The target is an amidohydrolase from Planctomycetota.

Target sequence: MVEANDVERRITEELAHAWMVRTFVKHSPEAEDFPELMQVVRTIFDCSRAIEAREGNPEAMVAMLKKKLSKLRRAAEQFREDAPKASTHTNFVQAVISLDACIASLGRLAEVEIANLADSMGSADATPS

Starting antibody Fv, with heavy (HC) and light (LC) chains each numbered sequentially: VH: EVQLVQSGAEVKKPGESLKISCKASGYTFTGHWIGWVRQMPGKGLEWMGIIYPGNSDTRYSPSFQGQVTISADKSISTAYLQWSSLKASDTAMYYCARLGLFFPAYAYWGQGTLVTVSS VL: DIQMTQSPSSLSASVGDRVTITCQASQDIEYHLNWYQQKPGKAPKLLIYDVSDLETGVPSRFSGSGSGTDFTLTISSLQPEDIATYYCQQVYDTNSMTFGQGTKVEIK

Structure prediction before any mutation:
């Protein structure tokens, strides 16, 4: 069980890290010459916007993350294959590592169970449920 | 989910004070920048300024510095735009708008508040 | 303040035409530029983030390009529902996120 504020915050943090990776890739010279790199850029944008639409509702945010996780994993997998074809620069190696770490963390966050404190009427003076 | 609902249209005379509101819902109000945009009749969009309600960090366009006050009430998730003394040139539509979660763009807009100032 | 100048101020085109709107910044803003669409009587809405990223639900006939000082919004095949005023906005300086003056698009 994870608190609702904490899971929303952690999902947001991991998406922010993935967002920085997409920003680096999108504006790299390599993306001009190897447009296949834009697939991961687009996927991170679309998935992040869908998850953001559930902001303020941690259960719905986790549900949307679960729905998008396979797309995010496939995009990270494709990026891992494309990055070394597009560039030998160390920054692209680091970008692959960073995105893989973000997706792994999002995968773990998708599996958490959220405590529903809103159903605990009178819990202000009672033991937690 | 994210909604910004603005207060209703206002008809005022020059010299009167006014405070219009933008009620936010569907997100953590204190964790996001929210701002104001003016549109005079038949004219384009003008950036007025933004506030971060969590710490009241407030930034104004040079054109509006000292002309308006941007504020927020965290307890009711509401941002405000305020004039101490209206002028006829303040006649405009005023929009509130919030930045996106990950990016500096106005992804969410209120419906607008028409302010008419005439003698 | 970074000045944003749009061209043209207005245009009329036929359904199916390619429409191009330009936006020029008074200084290098890298790629920190957004586009908004405002239909008559409506609030603006985000159309394109960061030069080229289409917002959710925006049709693929819209595209954006550019960097530095010169930016372009393109509608590849104008549709009747694209009647609107289009605004660019720089967000390079987050203390003064200025808009262009707008480009009004109408159908002939």
């Amino acid at each position: 069980m994870v608190e609702a504020n904490d899971v929303e915050r952690r999902i947001t943090e991991e998406l922010a890290h993935a967002w920085m990776v997409r920003t680096f890739v999108k504006h790299s010279p390599e993306a001009e010459d190897f447009p296949e790199l834009m697939q991961v850029v687009r996927t991170i944008f679309d998935c992040s916007r869908a998850i953001e639409a559930r902001e303020g509702n941690p259960e719905a945010m986790v549900a949307m993350l679960k729905k998008k996780l396979s797309k995010l994993r496939r995009a990270a997998e494709q990026f891992r294959e494309d990055a070394p074809k597009a560039s030998t620069h160390t920054n692209f190696v680091q970008a692959v590592i960073s995105l893989d770490a973000c997706i792994a963390s999002l995968g773990r966050l998708a599996e958490v169970e959220i405590a529903n404190l809103a159903d605990s009427m009178g819990s202000a003076d009672a033991t937690p449920s | 989910e994210v909604q910004l609902v603005q207060s209703g249209a206002e008809v005022k005379k020059p010299g009167e004070s006014l405070k219009i509101s933008c009620k936010a819902s569907g997100y953590t109000f204190t964790g996001h920048w929210i701002g104001w945009v003016r549109q005079m009749p038949g004219k384009g969009l003008e950036w007025m300024g933004i506030i971060y309600p969590g710490n009241s960090d407030t930034r104004y366009s040079p054109s509006f510095q000292g002309q308006v006050t941007i504020s927020a009430d965290k307890s009711i998730s509401t941002a405000y735009l305020q004039w101490s003394s209206l002028k006829a040139s303040d006649t405009a539509m005023y929009y509130c708008a919030r930045l996106g979660l990950f990016f500096p763009a106005y992804a969410y807009w209120g419906q607008g508040t028409l302010v008419t100032v005439s003698s | 303040d970074i000045q944003m100048t749009q061209s043209p101020s207005s245009l009329s085109a036929s359904v199916g035409d390619r429409v191009t709107i330009t936006c020029q910044a008074s200084q290098d803003i890298e790629y920190h530029l957004n586009w908004y669409q405002q239909k008559p009587g409506k609030a603006p809405k985000l159309l394109i983030y960061d030069v080229s990223d289409l917002e959710t639900g925006v049709p693929s006939r819209f595209s954006g390009s550019g960097s530095g000082t010169d930016f372009t919004l393109t509608i590849s095949s104008l549709q009747p529902e694209d009647i609107a005023t289009y605004y660019c906005q720089q967000v390079y300086d987050t203390n003064s996120m200025t808009f262009g003056q707008g480009t009004k698009v109408e159908i002939k």

All structures and binding outcomes here come from computation, and none has been measured.

## Mutant 1: LC position 31

For LC Tyr31→His, predicted binding to the target is higher than for the starting design. The tyrosine, in CDR-L1, packs against target His27. Histidine keeps that packing and adds a hydrogen bond to the same residue, so the gain plausibly comes from a smaller ring that places a polar atom within reach of its neighbour. This mutant becomes the running best.

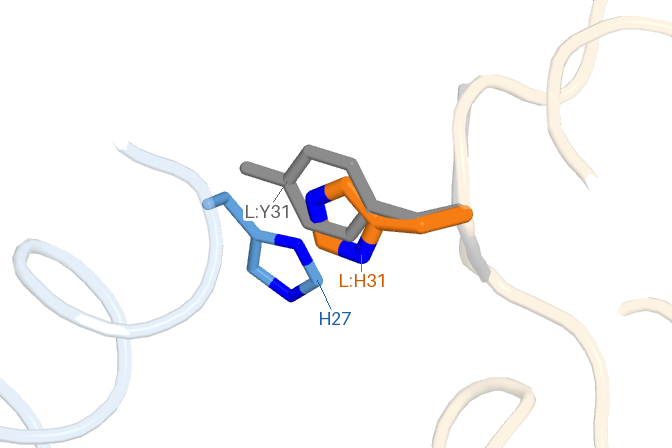
LC Tyr31→His beside target His27, with the old side chain in gray, the new one in orange and the target in blue. Throughout, dashed lines are the polar contacts of just the one model drawn; the text follows the consensus of the predictions, so the two can differ.

## Mutant 2: LC position 53

The LC Asp53→Gly variant is predicted to be a far weaker binder than the running best. In CDR-L2, the aspartate forms salt bridges with target Arg22 and Lys26 and rests against target Phe45. With glycine, the model cannot place the antibody reliably. Removing a carboxylate that serves two positive charges is a likely cause, and glycine may also loosen the loop. LC Asp53 stays.

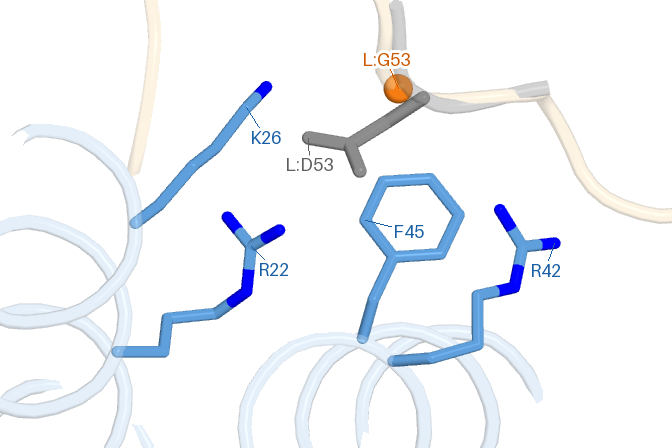
LC Asp53→Gly, laid onto the earlier design's pose, with target Arg22, Lys26, Arg42 and Phe45.

## Mutant 3: HC position 100

Here's my read on HC Gly100→Glu: probably a loss in predicted affinity. This CDR-H3 glycine only grazes target Glu52. Glutamate makes a salt bridge with target Arg49, but also brings its negative charge close to Glu52. Next door, HC Leu101 loses its backbone hydrogen bond to Glu52 and its packing on target Thr12 and Glu52.

HC His32 and HC Phe102 pick up some packing, but repulsion and a disturbed loop seem to outweigh the gains. When you add a charge, check all of its neighbours. The glycine is kept.

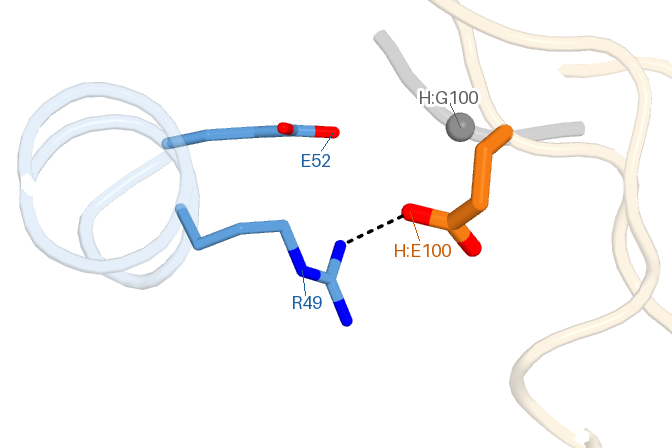
HC Gly100→Glu with target Arg49 and Glu52.

## Mutant 4: HC position 108

For HC Tyr108→Arg, computed binding to the target is much lower. The CDR-H3 tyrosine packs against target Glu52 and hydrogen-bonds to it. Arginine might seem a natural partner for a glutamate, yet this mutant has no dependable bound structure. Target Arg49 is also nearby, so repulsion between the two arginines is one possible reason. The mutation is dropped.

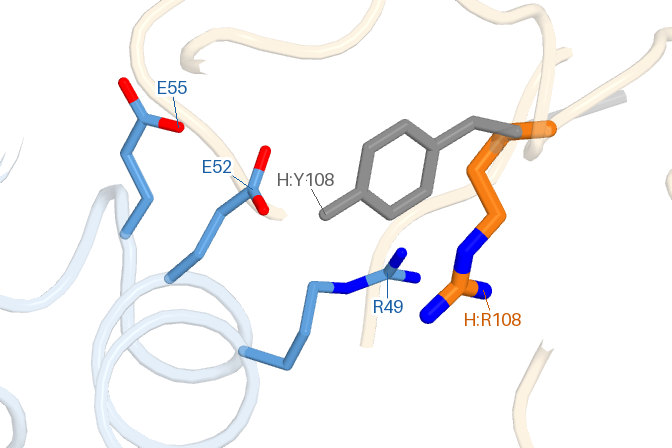
HC Tyr108→Arg with target Arg49, Glu52 and Glu55.

## Mutant 5: HC position 103

The HC Phe103→Pro variant is predicted to be a stronger binder than the running best. The phenylalanine, in CDR-H3, lies against target Trp19 and Arg49. Proline keeps the Trp19 contact and trades Arg49 for target Phe45, putting its compact ring against two aromatic side chains.

The surrounding contacts shift too. HC Phe102 gains packing and a backbone hydrogen bond with target Glu52, and HC His32 packs against target Glu55. HC Leu101 gives up its packing on target Thr12 and Glu52, and HC Tyr108 its hydrogen bond to Glu52. Proline restricts the backbone and may hold the loop in a better-fitting shape. It is carried forward.

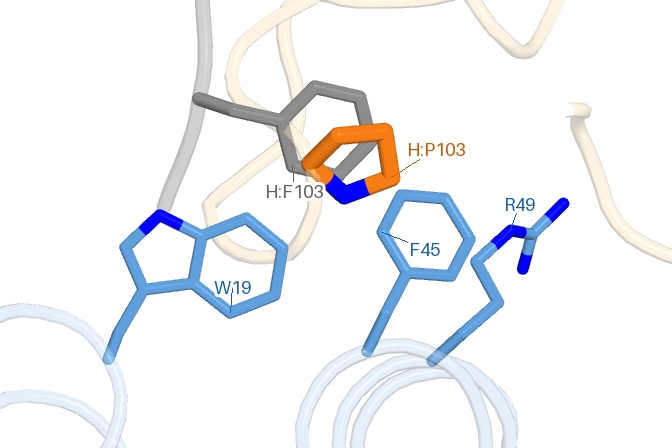
HC Phe103→Pro with target Trp19, Phe45 and Arg49, the old binder laid onto the new pose.

## Mutant 6: HC position 98

Here's my read on HC Arg98→Pro: probably no real difference in predicted affinity. In the starting design, this arginine at the base of CDR-H3 forms salt bridges with target Glu52 and Glu55, but in the running best it only brushes them. Proline makes no lasting target contact, and apparently there is little left to lose. The running best keeps its arginine.

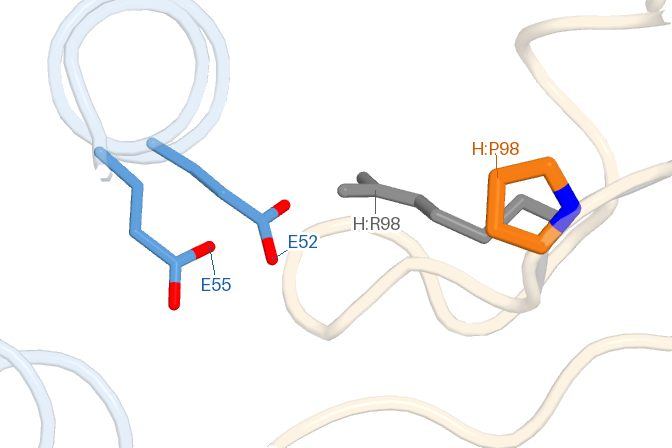
HC Arg98→Pro with target Glu52 and Glu55.

## Mutant 7: HC position 32

For HC His32→Tyr, modelled binding to the target is higher. The CDR-H1 histidine packs against and hydrogen-bonds to Glu55, in a target loop. The longer tyrosine makes both kinds of contact with Glu52 instead, on the adjoining helix. Glu55 loses its packing with HC Tyr27 but gains a backbone hydrogen bond with HC Thr28. CDR-H1 now hydrogen-bonds to both glutamates, which may account for the improvement. This mutant becomes the running best.

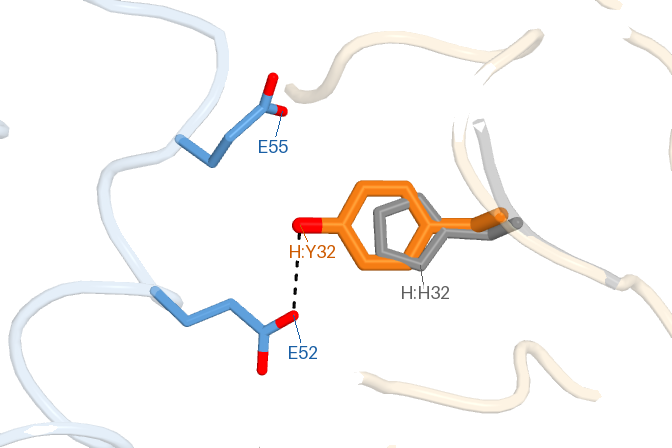
HC His32→Tyr with target Glu52 and Glu55.

## Mutant 8: LC position 49

The LC Tyr49→Asn variant is predicted to bind about as well as the running best. This framework tyrosine packs against target Trp19 and Phe45, whereas the smaller asparagine makes only glancing contact with them and with target Lys26. Elsewhere, HC Tyr32 adds packing on target Glu55. Either that compensates, or the ring at LC position 49 contributes less than its contacts suggest. The mutation is not adopted.

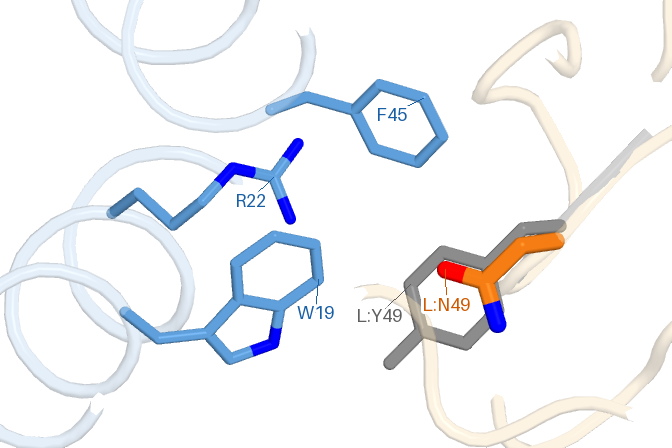
LC Tyr49→Asn with target Trp19, Arg22 and Phe45.

## Mutant 9: HC position 102

Here's my read on HC Phe102→Lys: probably a large loss in predicted affinity. This CDR-H3 phenylalanine nestles among target Thr12, Leu15, Ala16, Trp19, Ser48 and Glu52, and makes a backbone hydrogen bond with Glu52. With lysine, no convincing complex emerges. A flexible, charged chain is presumably a poor substitute for a broad ring in this largely nonpolar pocket. The phenylalanine stays.

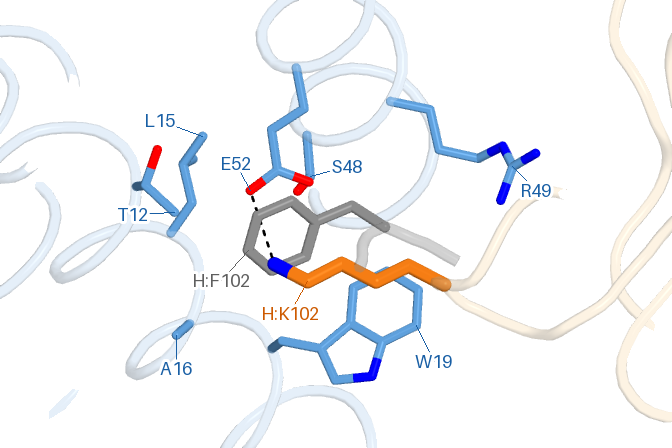
HC Phe102→Lys with target Thr12, Leu15, Ala16, Trp19, Ser48, Arg49 and Glu52.

## Mutant 10: LC position 52

For LC Ser52→Arg, predicted binding to the target is far lower. The CDR-L2 serine hydrogen-bonds to target Lys26, and arginine replaces that bond with a positive charge close to the lysine's own. The heavy chain is affected as well: HC Pro103 loses target Phe45, HC Pro104 loses target Trp19, and HC Tyr108 loses its hydrogen bond to target Arg49. HC Tyr32 gains packing on target Glu55, but the pattern suggests that local repulsion unsettles the wider interface. The serine is retained.

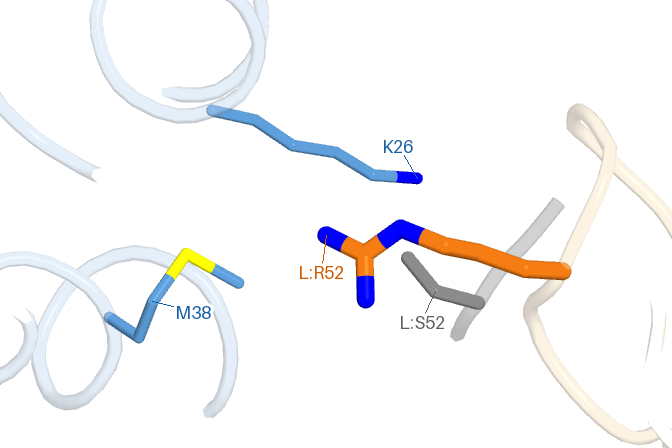
LC Ser52→Arg with target Lys26 and Met38.

## Mutant 11: HC position 102

The HC Phe102→Ile variant is predicted to be a much weaker binder than the running best. Isoleucine keeps the side chain nonpolar, yet as with lysine, the model finds no reliable way to seat the antibody. Hydrophobicity alone therefore seems insufficient. The pocket around target Leu15 and Trp19 probably needs the reach and flat face of the ring, which a shorter, branched chain lacks. The running best is unchanged.

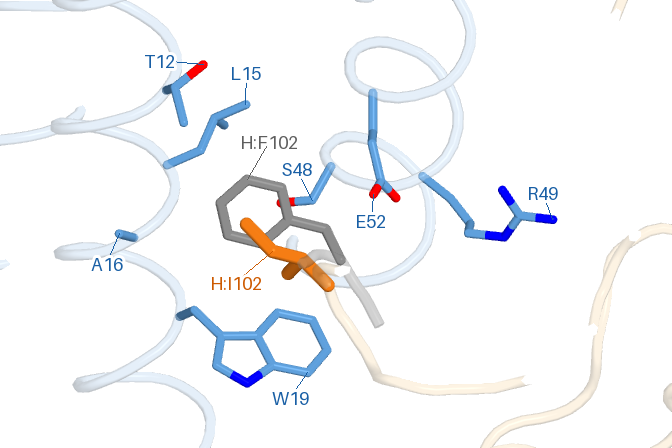
HC Phe102→Ile with target Thr12, Leu15, Ala16, Trp19, Ser48, Arg49 and Glu52.

## Mutant 12: HC position 101

Here's my read on HC Leu101→Arg: probably a steep loss in predicted affinity. The CDR-H3 leucine contributes a backbone hydrogen bond to target Glu52. Arginine instead packs on target Thr12 and forms a salt bridge with target Glu55, which also gains packing and a hydrogen bond from HC Tyr32.

In exchange, HC Thr28 loses its backbone hydrogen bond to Glu55, and HC Phe102 loses both its backbone bond to Glu52 and its packing on target Ser48. The new salt bridge may come at the price of pulling CDR-H3 out of position. The leucine stays.

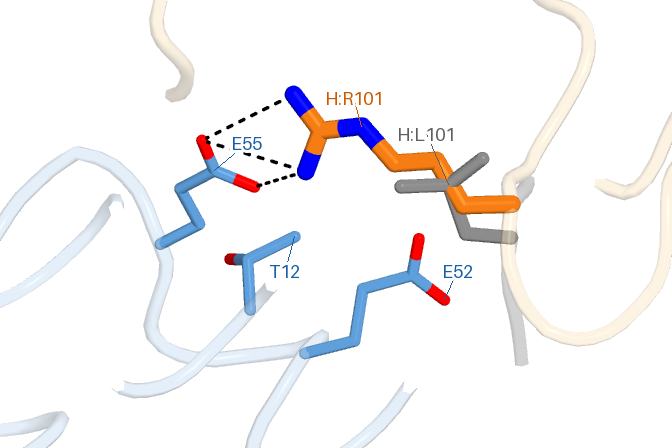
HC Leu101→Arg with target Thr12, Glu52 and Glu55.

## Mutant 13: HC position 108

For HC Tyr108→Asp, computed binding to the target holds steady. In the running best, the tyrosine packs against target Arg49 and hydrogen-bonds to it, while aspartate scarcely reaches it. Longer-range attraction to Arg49 might offset the lost contacts. Together with the earlier arginine mutant, this suggests that the ring is replaceable but a long, positive side chain is unwelcome. The tyrosine is kept.

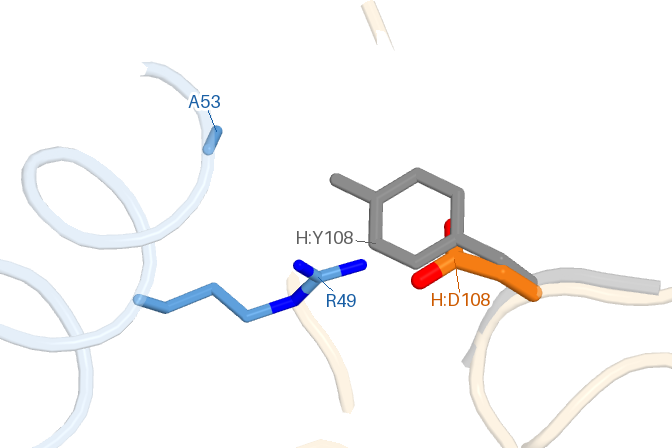
HC Tyr108→Asp with target Arg49 and Ala53.

## Mutant 14: LC position 53

The LC Asp53→Glu variant is predicted to be a far weaker binder than the running best. The aspartate bridges target Arg22 and Lys26 while packing against Lys26 and Phe45. Glutamate has the same charge and just one more methylene, yet it leaves the bound arrangement uncertain. Since glycine also fares badly, this site appears to need a carboxylate at aspartate's particular length. LC Asp53 remains.

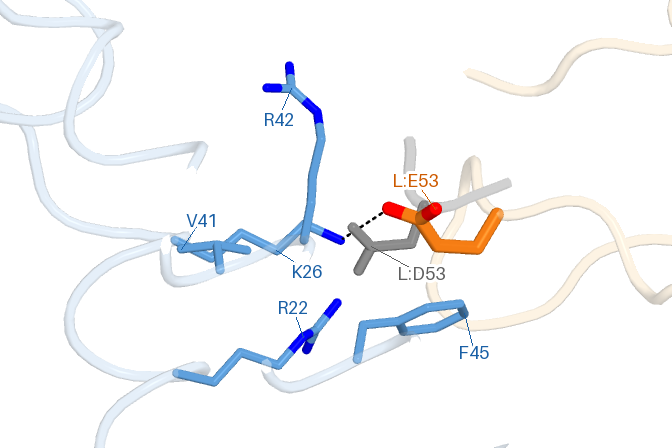
LC Asp53→Glu with target Arg22, Lys26, Val41, Arg42 and Phe45.

## Mutant 15: HC position 98

Here's my read on HC Arg98→Thr: probably a loss in predicted affinity. The arginine only skims target Glu52, and threonine has no persistent target contact. HC Tyr108 also stops packing against target Arg49, hinting at an indirect effect on the loop. The contacts do not really explain why threonine costs something when proline, in an earlier design, does not. The mutation is discarded.

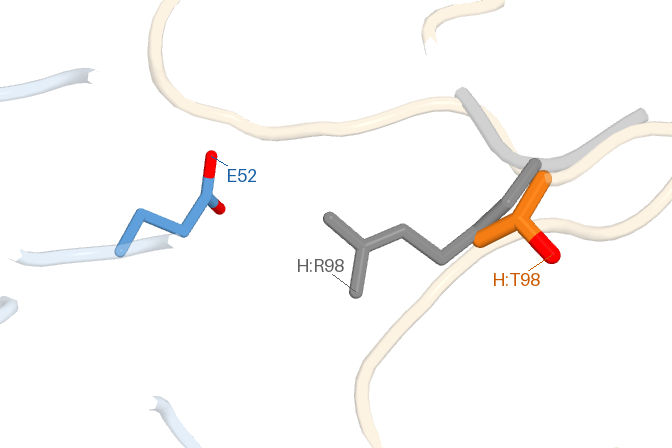
HC Arg98→Thr with target Glu52.

## What the predictions favor

The best design overall is mutant 7, carrying LC Tyr31→His + HC Phe103→Pro + HC His32→Tyr. It has a confidently modelled interface and is predicted to bind far better than the starting design.

Final sequence: VH: EVQLVQSGAEVKKPGESLKISCKASGYTFTGYWIGWVRQMPGKGLEWMGIIYPGNSDTRYSPSFQGQVTISADKSISTAYLQWSSLKASDTAMYYCARLGLFPPAYAYWGQGTLVTVSS VL: DIQMTQSPSSLSASVGDRVTITCQASQDIEHHLNWYQQKPGKAPKLLIYDVSDLETGVPSRFSGSGSGTDFTLTISSLQPEDIATYYCQQVYDTNSMTFGQGTKVEIK

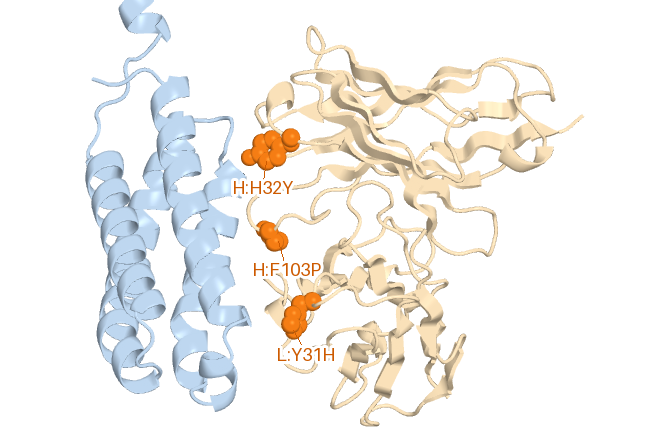
The whole final complex, with the target in pale blue, the binder in pale orange and the side chains that differ from the start as orange spheres.

On the target's nonpolar patch, the predictions favor phenylalanine at HC 102, filling the pocket by Leu15 and Trp19, and proline at HC 103, against Trp19 and Phe45. For target Arg22 and Lys26, they favor a short acid, aspartate, at LC 53, with a small polar serine at LC 52. LC Asp50 and LC Glu55 also form salt bridges, with target Lys26 and Arg49 respectively, though neither is tested.

Around target Glu52, the preferred arrangement is tyrosine at HC 32, glycine at HC 100 and leucine at HC 101, with the CDR-H3 backbone hydrogen bonds intact. Histidine at LC 31 suits target His27. LC 49 and HC 108 can each lose their ring with little predicted change.

The changes to avoid are replacing HC Phe102 or LC Asp53, even with similar side chains, putting threonine at HC 98, placing like charges together, and adding salt bridges at the expense of the loop's existing hydrogen bonds.